# Fitting a nanobody to TssE

A surface that mixes oily side chains with exposed backbone sets a binder two tasks: to cover the nonpolar groups closely, and to supply hydrogen bonds to the polar groups it buries. The surface here belonged to TssE, a type VI secretion system baseplate subunit from the Bacteroidota/Chlorobiota group. All structures and outcomes were computed, and none was measured.

Target sequence: MQASLYDVLSGRFADGRRVDEIHEAYHRVPSILSNLERLFNTRRGSIEHLPDYGLPDITEIYRDIPDSVEKLREALLKAVQRYEPRLRRIRIKAQPIDPYAMRLEFLLSAELVDRTPVRFQTTFSSIEAAHVTPYTRQD

Starting nanobody: EVQLVESGGGLVQAGESLRLSCAASGSLSLILMMGWYRQPPGKQREGVAAILNNGAKYYAESVKGRFAISKANAKNTVYLQMNSLRPEDTAVYYCKVVTSKSYYWGQGTQVTVSS

Folding the sequences together gives this model.
Amino acid sequence: MQASLYDVLSGRFADGRRVDEIHEAYHRVPSILSNLERLFNTRRGSIEHLPDYGLPDITEIYRDIPDSVEKLREALLKAVQRYEPRLRRIRIKAQPIDPYAMRLEFLLSAELVDRTPVRFQTTFSSIEAAHVTPYTRQD
Amino acid sequence: EVQLVESGGGLVQAGESLRLSCAASGSLSLILMMGWYRQPPGKQREGVAAILNNGAKYYAESVKGRFAISKANAKNTVYLQMNSLRPEDTAVYYCKVVTSKSYYWGQGTQVTVSS
């Protein structure tokens, strides 16, 4: 979130929240991204004490694209809901498939516990690890 | 280990057709996608058409209705039927194959469409 000049001079956003409070909420994002990347790159069943941690075999998902995209979306949603408690009101939307790169992308929309909205881009490919990055586009 | 052999390019007049083919051979892992990119003169390489393992087909907007992709599974061969060619279709056309292990590119075949 980018503060306006007025917000900086007043020390608050137009909705009354302090500028420093917004910056403190975003301090957690790198830790959340790291957790999501680990979660999305772990095969479910590979951790003995957490048998539902991780995702189904991505190779099997790729065998059945595009039909399997909804299955992966649901698995992502369930994994985040269970294993990333710092996110609330989670929605995951599949983006149009990039059939030339065989890349799957998902937009994760959520709120931090203080209701600050966050958006992350999750990218899968057939040969590389999944990546989770901030979705920082402002319209 | 994996080789892609492209054929079918050439020089044609606007409105004519060409058929490109690309045969994949060697030690292939599970093929997930076969498709075509093109690089027009002075521009970046762009996707043209793709066919996925289950037969789903995708096309760039600029070629929909004119180009048709198909494959012969027994031959690991992908085809691009290019109809109603325009000078704007002039490019080097590249075959691409995506497997569960790697991506592979052909060496390219020139298609030139004169007006």

Residues are numbered sequentially along each chain, without an antibody numbering scheme, and belong to the binder unless marked as the target's. In the starting model, CDR1 and CDR2 met the target's stretch from Tyr62 to Pro66, while all three CDRs and part of the framework surrounded its Pro99 to Met102 segment. Each mutant was built on and compared with the baseline, the best design up to that point.

## Contacts across the three loops

Asn54Lys/Tyr58Lys replaced two CDR2 residues, an asparagine hydrogen-bonded to the backbone of target Ile65 and a tyrosine resting on target Pro99. The mutant's predicted affinity sank far below the baseline, and it could not be placed reliably on the target. Long, charged lysines may suit neither a short backbone bond nor a proline ring, but the swaps were not separated.

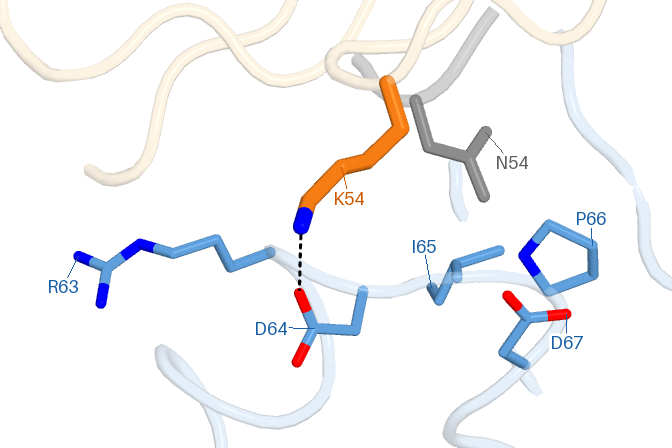
Asn54Lys beside target Arg63 to Asp67, with the old side chain gray, the new one orange and target residues blue. The close-ups each come from a single predicted structure, whose polar contacts are dashed; the text counts only contacts that most of the models share.

Tyr59Val/Lys101Trp changed residues that only grazed the target, at its Tyr100 and Ile127 respectively. With both swaps in place, the binder was predicted to bind far worse. No dependable complex emerged, a result that such faint contacts did not explain.

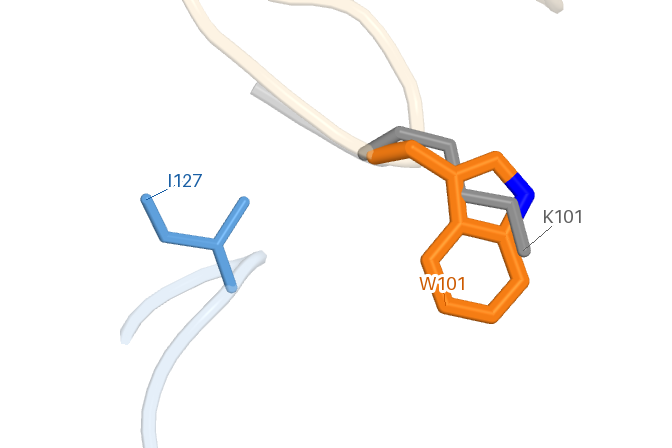
Lys101Trp near target Ile127.

Leu32Tyr enlarged a CDR1 side chain that lay against target Tyr62. It yielded a much looser binder in the prediction, with no settled position. A rigid, hydroxyl-tipped ring may have been too bulky for the leucine's space.

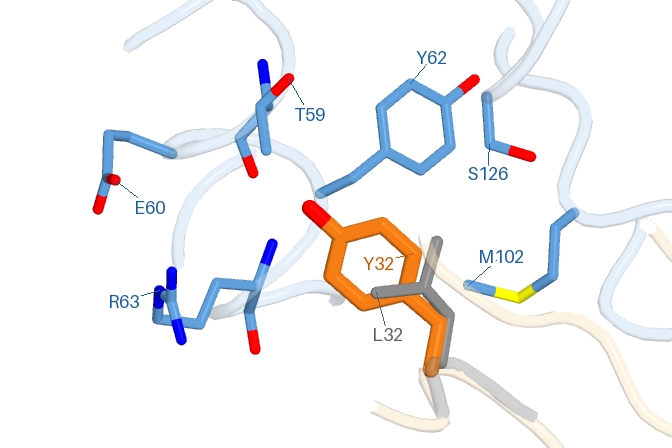
Leu32Tyr among target Thr59, Tyr62, Arg63 and Met102.

Val98Asp/Tyr103Asn altered CDR3, where the valine touched target Met102 and the tyrosine both covered target Ile127 and bonded to the backbone of target Ala101. Predicted affinity fell far below the baseline, and the binding mode became uncertain. Either swap could have been responsible, since each put a small polar group against a nonpolar partner.

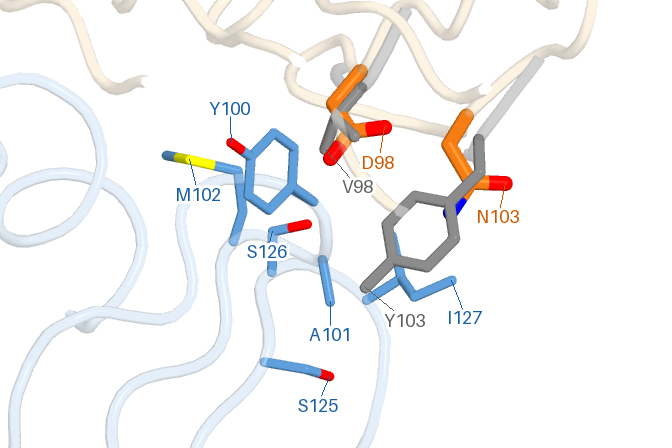
Val98Asp/Tyr103Asn with target Ala101, Met102 and Ile127.

Met33Val shortened a CDR1 residue that contacted target Tyr100 and Met102. With valine in place, the modelled binder held far worse and found no clear seat. A short, branched side chain probably could not span both partners as flexible methionine did.

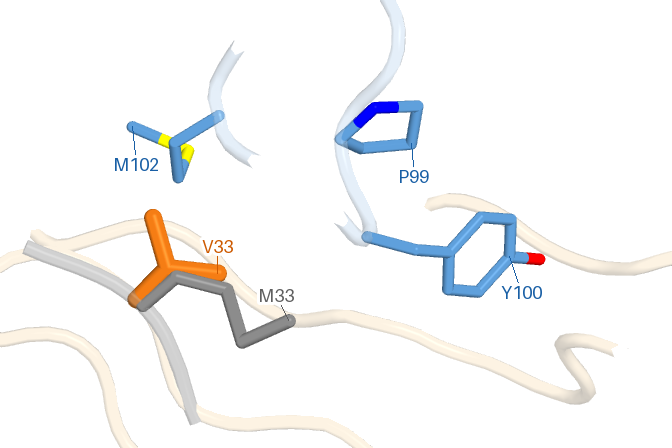
Met33Val beside target Pro99, Tyr100 and Met102.

Met33Leu/Asn53Leu changed the same methionine along with an asparagine bonded to the backbone of target Arg63. The pair yielded a looser predicted binder, which settled in a different position. Leu33 now lay against target Ile22 and Tyr26, and Leu53 brushed target Thr136. Branching at position 33 or the loss of the polar group at 53 could have weakened the original arrangement.

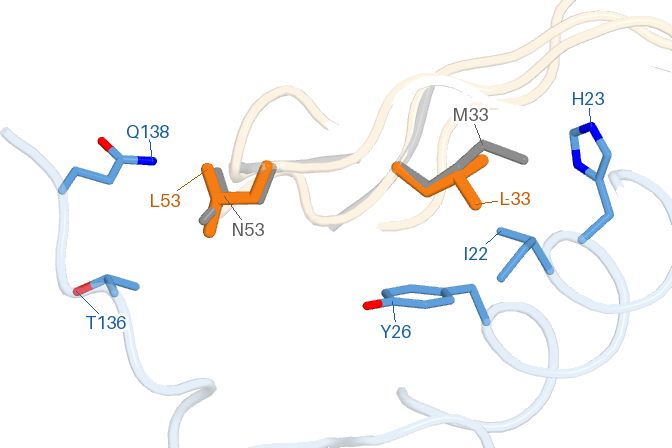
Met33Leu/Asn53Leu with target Ile22, Tyr26 and Thr136.

## The CDR3 rim and the surface around target Pro99

Lys101Leu removed the charge from the CDR3 residue that skimmed target Ile127. The mutant's computed affinity dropped far below the baseline, leaving no trustworthy complex. A leucine near an isoleucine might seem a natural match, but the lysine may have served the loop better by staying in water.

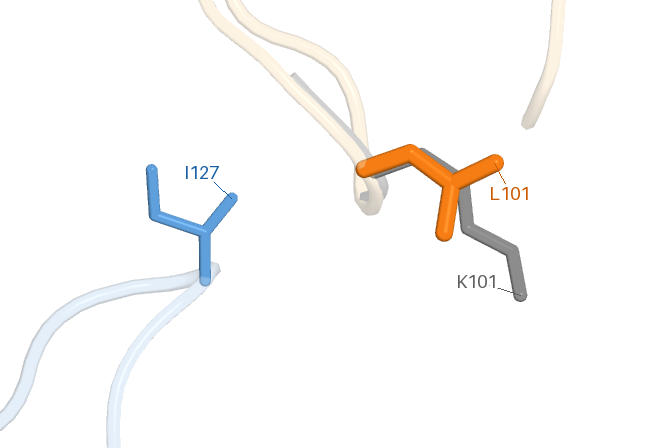
Lys101Leu near target Ile127.

Ala50Ile added bulk where a CDR2 methyl group sat against target Pro99 and Tyr100. With isoleucine there, the binder was expected to bind far worse, and its placement was unresolved. The likely cause was lack of room against the two rings.

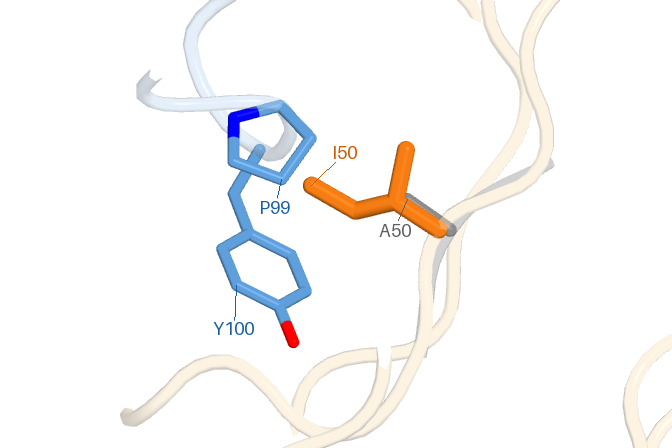
Ala50Ile facing target Pro99 and Tyr100.

Ala50Glu put a charged side chain against those same rings. It yielded a much weaker predicted binder, again without a reliable orientation. Crowding would account for both swaps at this position, and burying a carboxylate may have added to the cost.

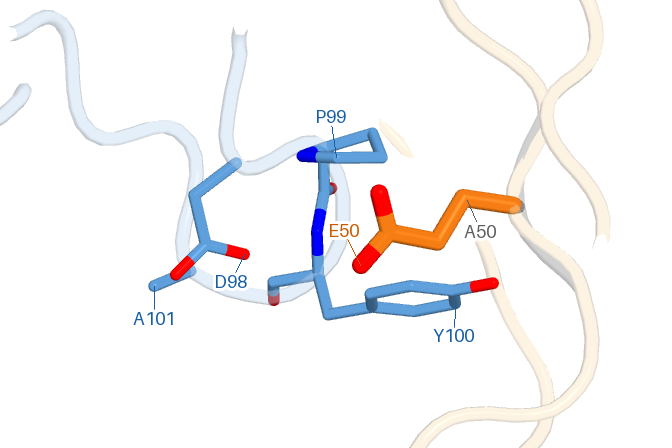
Ala50Glu beside target Asp98 to Ala101.

Lys101Phe offered an aromatic ring in place of the lysine's light contact with target Ile127. Predicted affinity sank far below the baseline, with no credible docking. Leucine, phenylalanine and tryptophan (the last in a double mutant) had now fared alike. This suggested a role for the lysine's charge or its effect on loop shape, though the contacts could not show which.

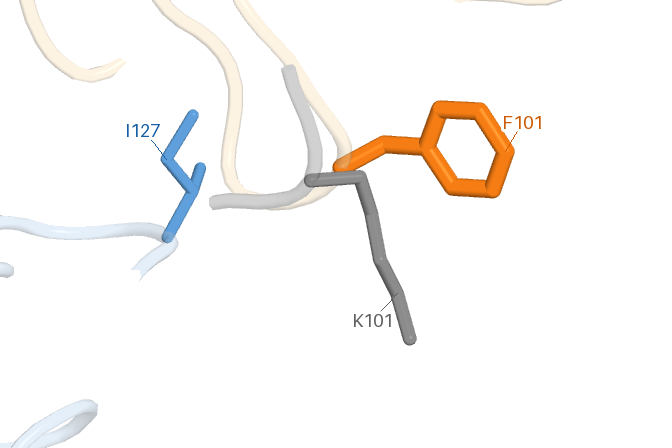
Lys101Phe near target Ile127.

Tyr58Phe removed only the hydroxyl from the ring covering target Pro99. With phenylalanine in place, the binder was predicted to bind worse. The ring still met the proline, but Leu30 lost its contact with target Arg63. A small shift of the binder was possible, although the local contacts did not reveal why the hydroxyl mattered.

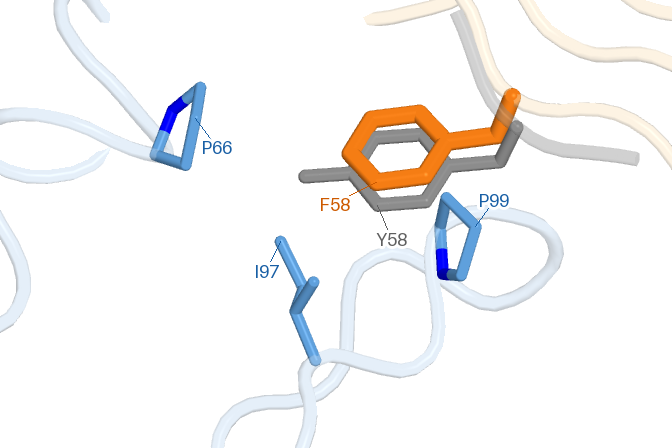
Tyr58Phe with target Pro66, Ile97 and Pro99.

## CDR3 and CDR2 around target Thr59 to Pro66

Ser100Met lengthened a CDR3 residue that lay at the fringe of target Ser126 and Ile127. It yielded a tighter predicted binder and became the new baseline. Met100 reached target Thr59 and Tyr62, while Leu32 gained contact with target Met102 and Tyr103 settled against target Ala101. The flexible, nonpolar chain probably covered helical surface beyond the serine's reach, outweighing a hydrogen bond lost between framework Tyr37 and the backbone of target Tyr100.

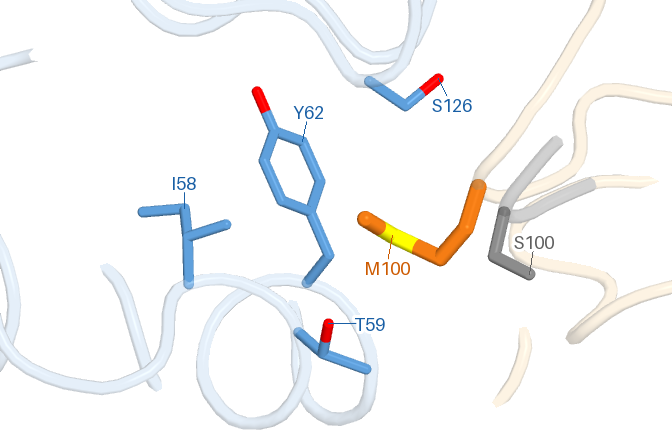
Ser100Met with target Ile58, Thr59, Tyr62 and Ser126.

Leu52Ala/Asn53Trp, made on this Met100 baseline, changed the leucine touching target Ile65 and Met102 and the asparagine bonded to the backbone of target Arg63. Computed affinity fell far below the baseline, and no well-defined complex formed. A cavity at position 52, a bulky ring replacing the amide at 53, or both could have been the cause.

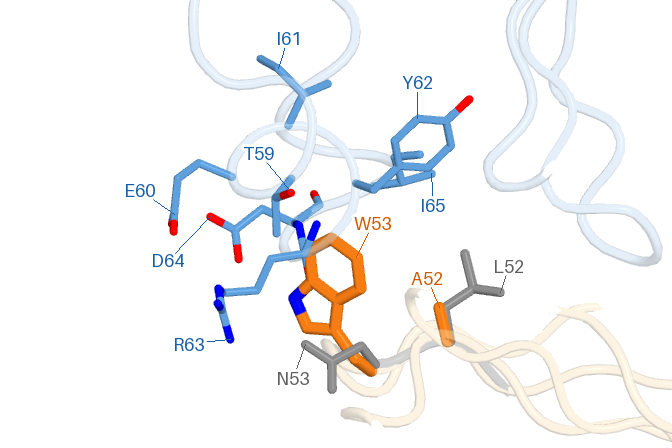
Leu52Ala/Asn53Trp beside target Thr59 to Ile65.

Tyr59Met replaced the CDR2 ring at the edge of target Tyr100. With methionine there, the binder was predicted to bind about the same, so the baseline was retained. Met59 made equally faint contact, and Asn54 gained a hydrogen bond to target Asp64 without evident benefit. The interface apparently did not require a ring here.

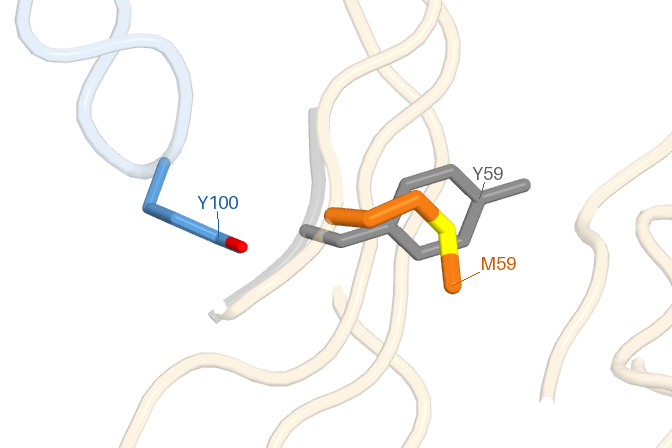
Tyr59Met near target Tyr100.

Asn54Gly/Tyr58Ile removed the side chain bonded to the backbone of target Ile65 and the ring that, in this baseline, touched target Ile97 and Pro99. The pair yielded a far looser predicted binder whose position was uncertain. Glycine has no side chain to bond with, and isoleucine lacks a flat face to lay on proline, so either could have contributed.

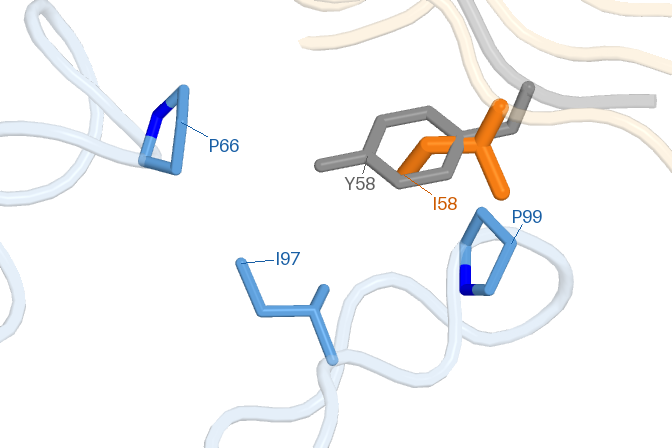
Tyr58Ile with target Pro66, Ile97 and Pro99.

Asn54Ser/Tyr59Met shortened the partner of the target's Ile65 backbone and repeated the swap beside target Tyr100. Predicted affinity rose above the baseline, and both swaps were carried forward. Ser54 kept the backbone bond, and Met59 remained peripheral. Because Tyr59Met alone had been neutral, the gain probably came from serine, alone or in concert with it. A compact hydroxyl may have made the same bond with an easier fit.

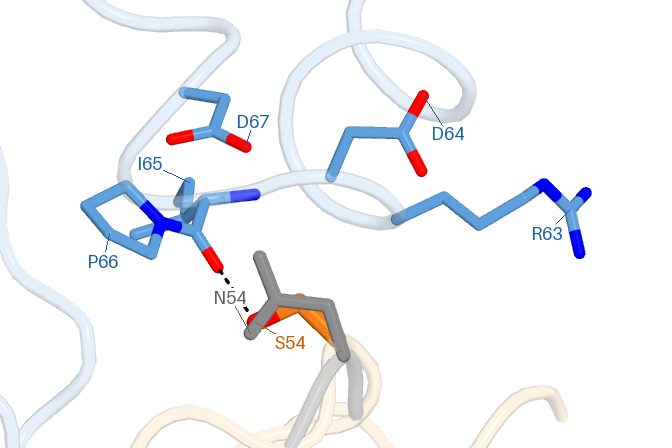
Asn54Ser beside target Arg63 to Asp67.

Ser54Gly/Thr99Ser removed that hydroxyl and trimmed a CDR3 threonine whose backbone bonded to target Ser126. With these swaps in place, the binder was predicted to bind worse, and neither was kept. Ser99 preserved its backbone bond, whereas Gly54 lost the bond to target Ile65 and merely brushed target Arg63. That loss was the likelier cause, though the missing threonine methyl could also have mattered.

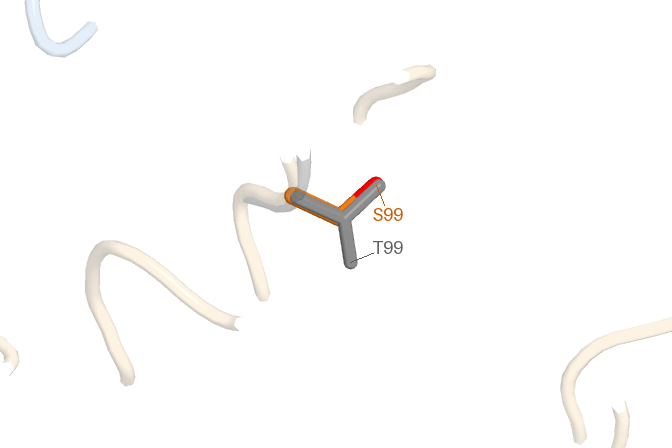
Thr99Ser, with no target residue close enough to be drawn.

## What this surface of TssE asked of a binder

The best design carried Asn54Ser/Tyr59Met/Ser100Met. It was predicted to bind far better than the starting nanobody, and its modelled interface was moderately confident.

Final sequence: EVQLVESGGGLVQAGESLRLSCAASGSLSLILMMGWYRQPPGKQREGVAAILNSGAKYMAESVKGRFAISKANAKNTVYLQMNSLRPEDTAVYYCKVVTMKSYYWGQGTQVTVSS

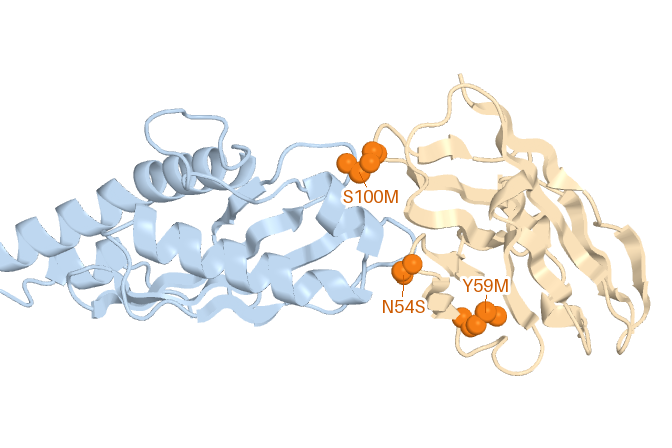
The whole final complex, with the target pale blue, the binder pale orange and side chains that differ from the start as orange spheres.

The predictions favored close nonpolar cover of the target's Pro99 to Met102 segment: a small alanine at binder position 50, a flexible methionine at 33 and a tyrosine, hydroxyl included, at 58. Leu52, Val98 and Tyr103 completed this cover, although they were changed only in double mutants. Against the target's Thr59 and Tyr62, the favored residues were a long methionine at 100 and, beside the tyrosine, a leucine at 32.

Exposed target backbone was best met by polar partners, with Asn53 at target Arg63, Ser54 at target Ile65, Lys96 at target Tyr100 and Tyr103 at target Ala101. Position 59 accepted either tyrosine or methionine.

The predictions argued against added bulk at 32 or 50, a short branched residue at 33, and hydrophobic replacements for Lys101. Less directly, they also disfavored charges against the nonpolar patches and swaps that removed the short hydrogen-bonding side chains at 53 and 54.